Interviewer: The target is an HTH MarR-type domain-containing protein from Chloroflexota: MDKALRFSAQLQQFIGLLLRMVMQNHYRFVKQNGLTMPQMMILYHVQRAGGCTVSEVGEEFGISSAAASQLIDRLVQQGYLTRKEHPHDRRIKENSLTEAGIQIVEASMNAHQSCVADLVSRIDLQTQQQMLPFLEQMVEILQRWFATKTYCDE

The starting binder is a nanobody: QVQLQESGGGLVQAGGSLRLSCAASGSNLRINMGGWYRQAPGKQRELVAAIYSSGSTDYANSVKGRFTISRDNAANTVYLQMNSLKPEDTAVYYCNVDAQVNGGFALAYWGQGTQVTVSS

The two are predicted to dock like this:
């Protein structure tokens, strides 16, 4: 197998295994906090985008504006989102995270710390040190990707 | 809780300069990257400049050579030096940082925006 093909295959398997680990723990967190996965995904999107309209949520998730509005209304009722006038155009209504919304998003991201710590404990220190430069490079590649894109092109 | 305070915007004549600042505050905060975006009326928000954890940078083509992004990790602050300003640079400028709180996964945080107006 070509070295480039082997790298791609291993990267895909690595991503798939990480997704399985993260998603299993994530589903448990979402259920324990009285949310649904669609609701949690909207909160992540609002956090990442810095606010959004109902129509932007509909487009992002491939759902009708009516369905997006119902999910958003639920999150407003639960205290995780609020509607605000745009700070520089009062005619625009945006949905943004409340303090409680920011806290639940942050808690979801911190919920994986014990799982990550367990994974790290299974790797000897010398191997960790050898892997660190590659992890740093991958982080920067993804930082650039997210700074210029929101998801993969088709 | 992470809060971003933007400052340094305002009205300036074409050819002038402004320096935007974005100070992040919060408990156990680590900024992994910072960026500045801008949005003109009726337009989509666009990336202006980003600075990454390594210190490497990216710029929109329209601002290369005129704008410089920098950061001060001790002050948890990201800066945008804007020189040779043009009327088309008029927009609301938003600070964006990816930061870890209490050692968790990094999240994106946004400032409220600061108006920059460049008169001809």
């Amino acid at each position: 197998m070509d070295k480039a093909l082997r790298f791609s295959a291993q990267l895909q398997q690595f991503i798939g295994l990480l997704l399985r680990m993260v998603m299993q723990n994530h589903y448990r967190f979402v259920k324990q906090n009285g949310l649904t996965m669609p609701q949690m995904m909207i909160l992540y999107h609002v956090q990442r985008a810095g606010g959004c309209t109902v129509s932007e949520v509909g487009e992002e998730f491939g759902i009708s504006s009516a369905a997006a509005s119902q999910l958003i209304d639920r999150l407003v009722q639960q205290g995780y989102l609020t509607r605000k006038e745009h700070p520089h155009d009062r005619r625009i209504k945006e949905n943004s995270l409340t303090e409680a919304g920011i806290q639940i998003v942050e808690a979801s991201m911190n919920a994986h710390q014990s799982c990550v710590a367990d994974l790290v404990s299974r790797i000897d220190l010398q191997t960790q040190q050898q892997m660190l430069p590659f992890l740093e490079q991958m982080v920067e590649i993804l930082q650039r990707w997210f700074a210029t894109k929101t998801y993969c092109d088709e | 809780q992470v809060q971003l305070q933007e400052s340094g915007g305002g009205l300036v004549q074409a050819g002038g300069s402004l320096r935007l600042s974005c100070a992040a505050s919060g408990s156990n905060l680590r900024i992994n990257m910072g960026g500045w975006y801008r949005q003109a009326p009726g337009k989509q928000r666009e990336l202006v400049a980003a600075i990454y954890s390594s210190g490497s940078t990216d710029y929109a083509n329209s601002v290369k050579g005129r704008f410089t992004i920098s950061r001060d990790n001790a002050a948890n602050t990201v800066y945008l030096q804007m020189n040779s300003l043009k009327p088309e640079d008029t927009a609301v400028y938003y600070c964006n940082v990816d930061a870890q709180v209490n050692g968790g996964f990094a999240l994106a945080y946004w400032g409220q925006g600061t108006q920059v107006t460049v008169s001809s």

Where do they meet?

Designer: Mostly on the target's helices. Numbering each chain sequentially, the binder's CDR2 faces target Glu140, Gln143 and Arg144, while CDR3 runs past Gln47, Glu106, Met109 and Asn110. Every structure and outcome here is computed, not measured.

Interviewer: If Tyr52→Arg were made in CDR2, would predicted binding suffer?

Designer: Yes, it would. Tyr52 rests against target Glu140, Gln143 and Arg144. Arginine keeps only the Arg144 contact, putting two positive charges together, and binder Asp58 loses its salt bridge to Arg144.

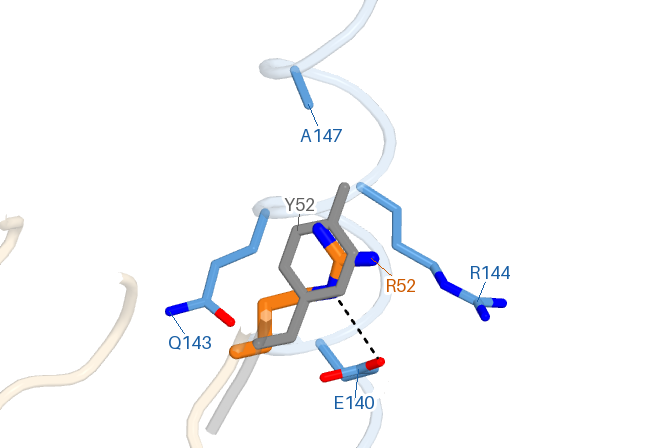
Tyr52→Arg beside target Glu140, Gln143 and Arg144, with the old side chain gray, the new one orange and target residues blue. In every panel, a dashed line is a polar contact in that particular model; only those that persist from model to model count as bonds in the text.

Interviewer: Would Tyr52→Glu/Leu107→Met/Tyr109→Phe be a move backward?

Designer: Yes, predicted binding worsens. In CDR3, Leu107 lies against target Gln47, Val105, Glu106 and Met109, and Tyr109 hydrogen-bonds to Glu106, which phenylalanine cannot do. The variant has no reliable placement, and no single replacement can be blamed.

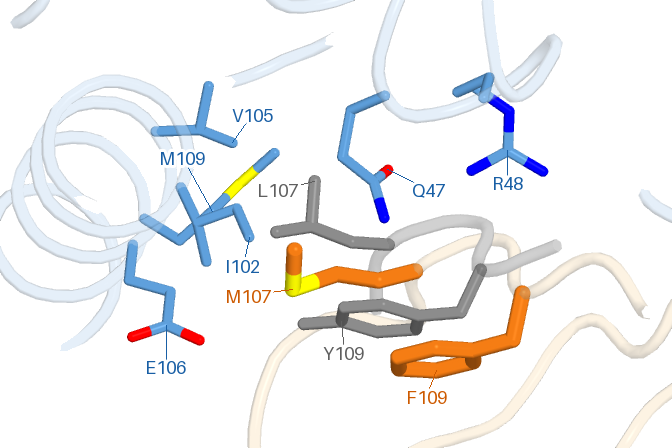
Leu107→Met/Tyr109→Phe near target Gln47, Glu106 and Met109.

Interviewer: Would Tyr52→Lys likely compromise the binder's hold?

Designer: Yes, severely, in the prediction. The docking is too uncertain to read contacts from, but losing the ring and bringing positive charge near target Arg144 are plausible causes.

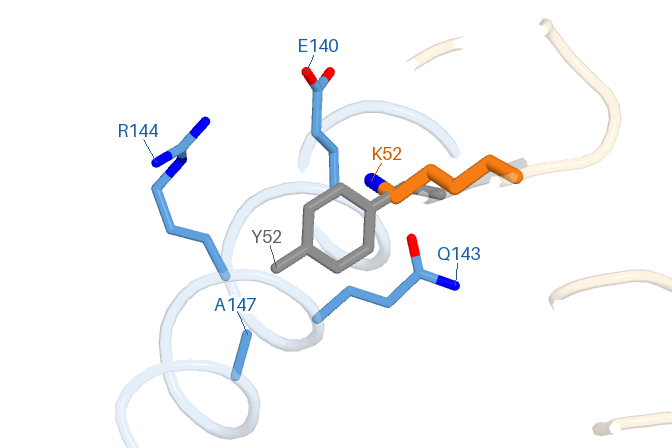
Tyr52→Lys beside target Glu140, Gln143 and Arg144.

Interviewer: Up, down or flat: what does Tyr52→Ile/Val101→Phe/Tyr109→Val do to predicted binding?

Designer: Down. Two contacting tyrosines go, and CDR3's Val101, which only grazes target Glu106 and Asn110, becomes bulkier. No dependable arrangement emerges, so the cause stays open.

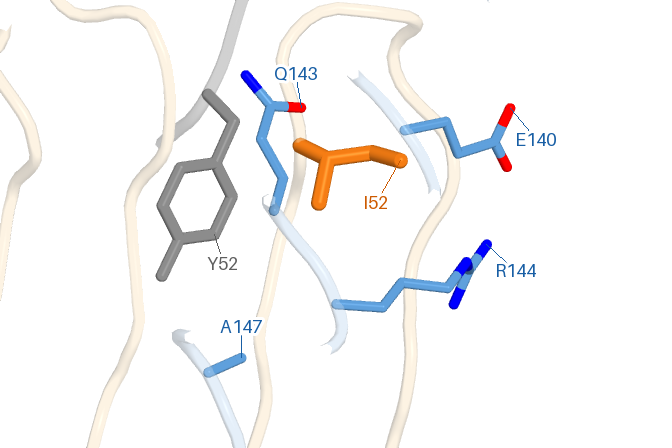
Tyr52→Ile beside target Glu140, Gln143 and Arg144.

Interviewer: Is Tyr52→Phe predicted to be the better binder?

Designer: No, comparable, so the starting design remains the current lead. Phenylalanine covers the same three target residues, suggesting the ring matters more than the hydroxyl. Binder Asn102 and Gly104 lose backbone hydrogen bonds, at little apparent cost.

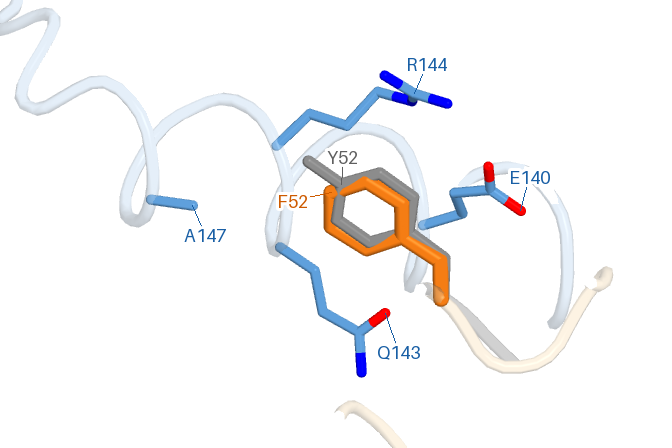
Tyr52→Phe beside target Glu140, Gln143 and Arg144.

Interviewer: With Asp58→Arg in CDR2, would binding suffer?

Designer: Yes, the predicted loss is large. Asp58 forms a salt bridge with target Arg144. The variant cannot be placed with confidence, but reversing the charge presumably turns attraction into repulsion.

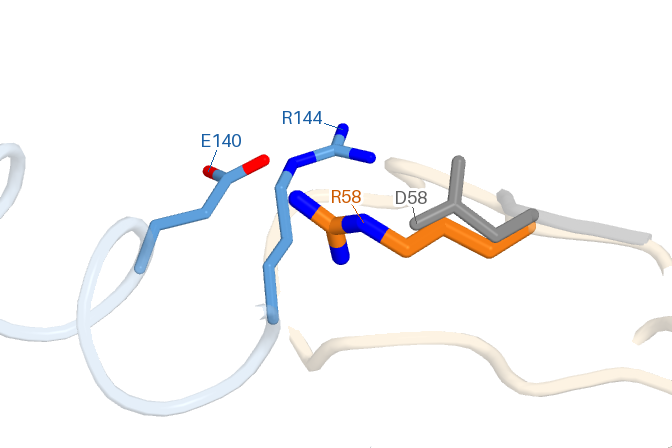
Asp58→Arg laid onto the earlier design's pose, near target Glu140 and Arg144.

Interviewer: Would Met33→Phe in CDR1 set the binder back?

Designer: No, it is a predicted advance and becomes the current lead. Methionine lies against target Gln143; the broader ring also reaches Ala147, and binder Asn32 gains a backbone hydrogen bond to Gln143. That seems to outweigh lost CDR3 contacts with target Asn110, His112 and Gln113.

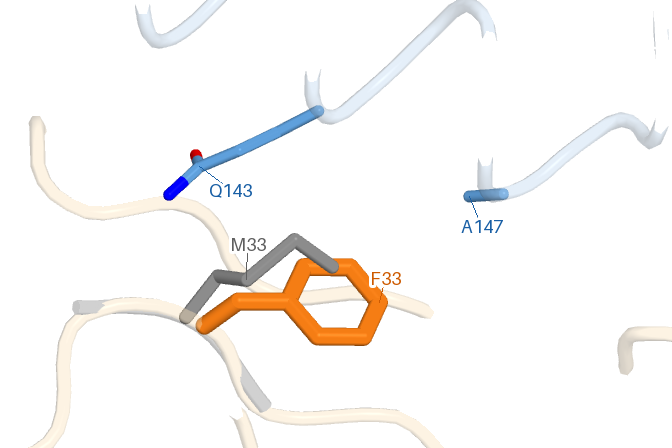
Met33→Phe beside target Gln143 and Ala147.

Interviewer: On that lead, would Tyr52→Thr likely compromise the hold?

Designer: Yes, it is expected to loosen. Threonine hydrogen-bonds to target Glu140 and still touches Arg144, but gives up Gln143, while binder Ser56 loses its bond to Arg144. The new bond apparently cannot replace the ring.

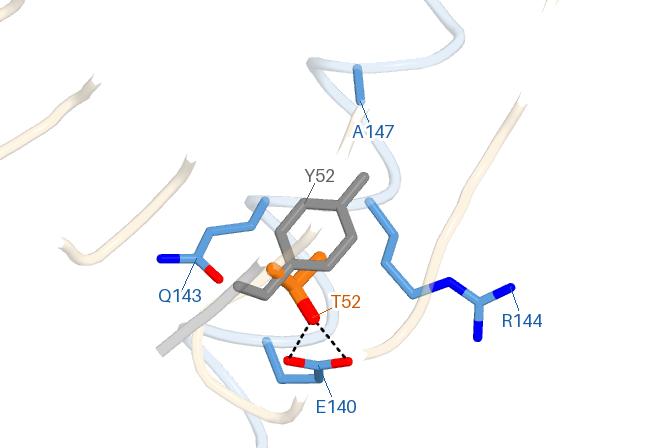
Tyr52→Thr beside target Glu140, Gln143 and Arg144.

Interviewer: Up, down or flat for Phe33→Leu?

Designer: Down, as modelled. Leucine only brushes target Gln143 and Ala147, where phenylalanine sits snugly, and binder Asn32 loses its backbone bond. Being hydrophobic seems insufficient here without the ring's size and shape.

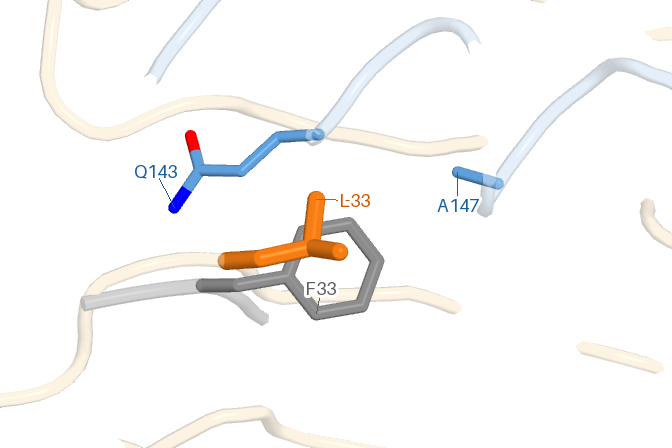
Phe33→Leu beside target Gln143 and Ala147.

Interviewer: Is Gly104→Asp, in CDR3, predicted to bind better?

Designer: No, worse. Glycine has marginal contact with target Gln113; aspartate settles against Met109, and the binder shifts. Binder Ser53 and Phe105 gain contacts, but Arg45 and Ser56 lose hydrogen bonds to the target's Ala49 backbone and Arg144, respectively. A charge against greasy methionine is probably a poor match.

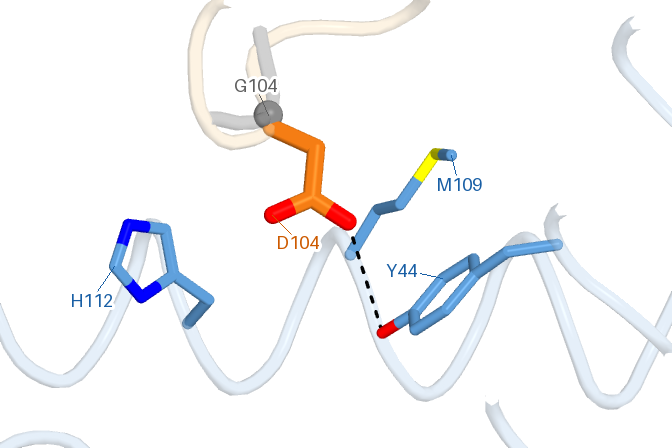
Gly104→Asp near target Tyr44, Met109 and His112, with the old binder laid onto the new pose.

Interviewer: If Tyr52→Ser were made, would binding suffer?

Designer: Yes, according to the prediction. Serine hydrogen-bonds to target Glu140 but leaves Gln143 and Arg144, and binder Asn32 and Ser56 lose their bonds to those two. As with threonine, a small side chain seems to cover too little.

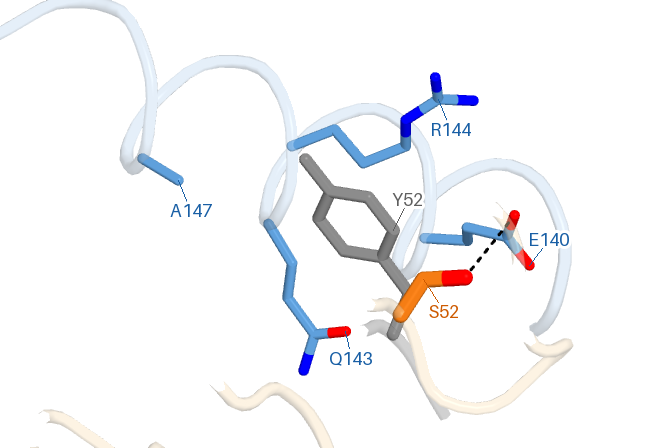
Tyr52→Ser beside target Glu140, Gln143 and Arg144.

Interviewer: Would Ser56→Phe in CDR2 be a move backward?

Designer: Yes, computed binding worsens. Serine's hydroxyl bonds to both target Glu140 and Arg144. Phenylalanine can make neither bond and hardly reaches Glu140, so this spot appears to need polarity.

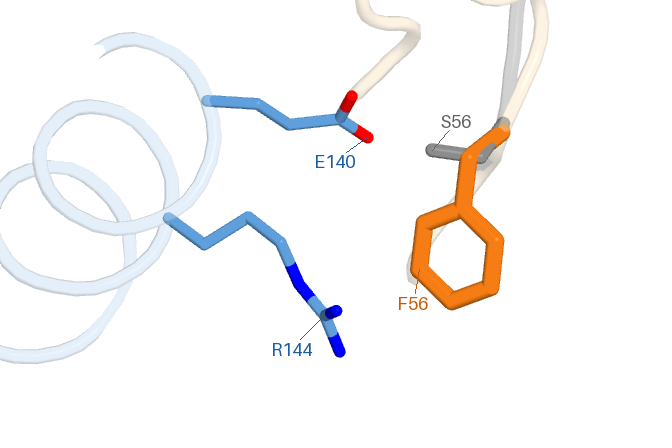
Ser56→Phe beside target Glu140 and Arg144.

Interviewer: Would Ser54→Asn/Asp98→Asn/Ala108→Arg likely compromise the hold?

Designer: Yes, it is predicted to weaken. In CDR2, position 54 loses its hydrogen bond to target Glu140, and Tyr52 and Ser56 let go of that residue too. In CDR3, Asn98 gives up aspartate's salt bridge to target Arg48. Arg108 keeps the backbone bond to Gln47 but loses alanine's packing against Arg48. This step cannot separate those effects.

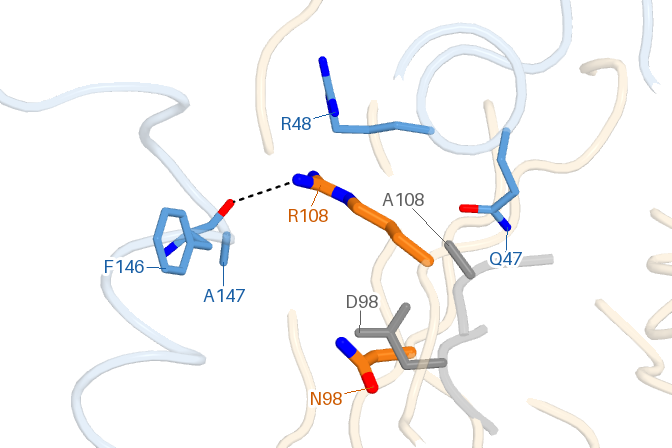
Ala108→Arg/Asp98→Asn near target Gln47 and Arg48.

Interviewer: Up, down or flat for Ser53→Gly/Asp98→Asn/Ala108→Ser?

Designer: Up, in the prediction, and all three enter the current lead. Ser108 keeps alanine's contacts and adds a hydrogen bond to the backbone of target Arg48. In CDR2, Gly53 drops a faint contact with target Gln143, while binder Asn32 gains a hydrogen bond there. Asn98 again forfeits the salt bridge, which is evidently dispensable in this combination. No replacement can take sole credit.

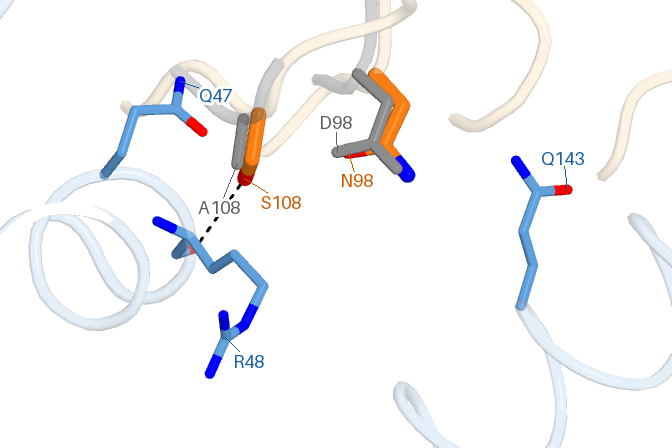
Ala108→Ser/Asp98→Asn near target Gln47, Arg48 and Gln143.

Interviewer: Is Gly104→Arg predicted to be the better binder?

Designer: Yes, and it becomes the current lead. Where glycine skims target Gln113, arginine hydrogen-bonds to Asn110. Binder Phe105 gains packing against Glu106 and Asn110, and binder Arg30 forms a salt bridge with Glu136. Given aspartate's earlier result, a long hydrogen-bond donor may suit this spot better than a short acid.

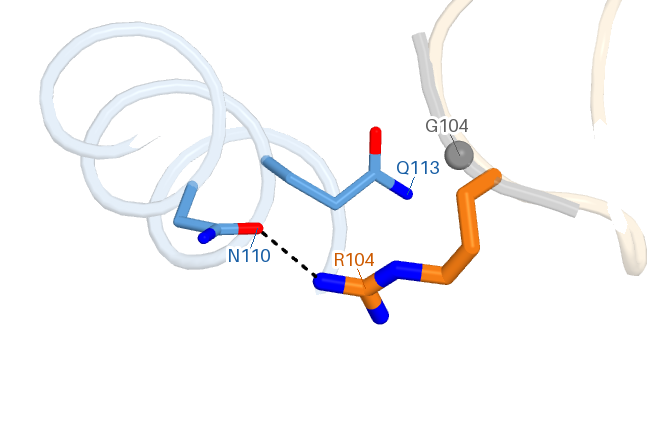
Gly104→Arg beside target Asn110 and Gln113.

Interviewer: Which design comes out best overall?

Designer: That one, carrying Met33→Phe/Ser53→Gly/Asp98→Asn/Gly104→Arg/Ala108→Ser. It is predicted to bind far better than the start, with a confidently modelled interface.

Its sequence is: QVQLQESGGGLVQAGGSLRLSCAASGSNLRINFGGWYRQAPGKQRELVAAIYGSGSTDYANSVKGRFTISRDNAANTVYLQMNSLKPEDTAVYYCNVNAQVNGRFALSYWGQGTQVTVSS

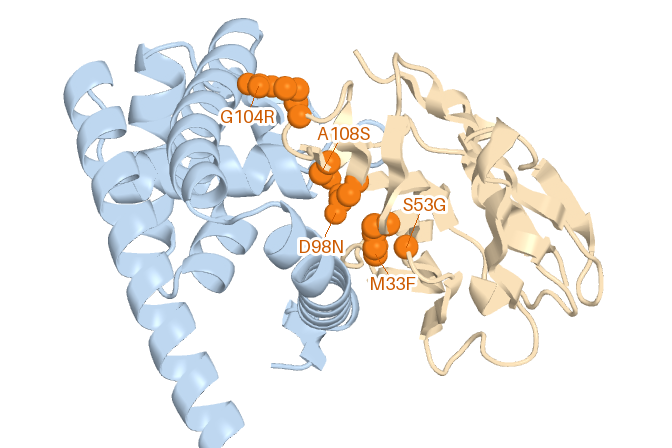
The final complex, with the target pale blue, the binder pale orange and side chains that differ from the start as orange spheres.

Interviewer: What does this target want from a binder?

Designer: Along the target helix from Glu140 to Ala147, the predictions favor aromatic rings at binder positions 33 and 52, an acid at 58 facing Arg144, and serine at 56, probably also at 54, for hydrogen bonding. In CDR3 they favor arginine at 104 reaching target Asn110 and, less certainly, serine at 108 beside Arg48. Binder Phe105 and Leu107 supply packing around target Glu106, and framework Arg45 and Trp110 bond to the target backbone, though none is varied alone.

They disfavor positive charge at binder 52 or 58, small polar residues at 52, leucine at 33, a bulky nonpolar ring at 56 and aspartate at 104.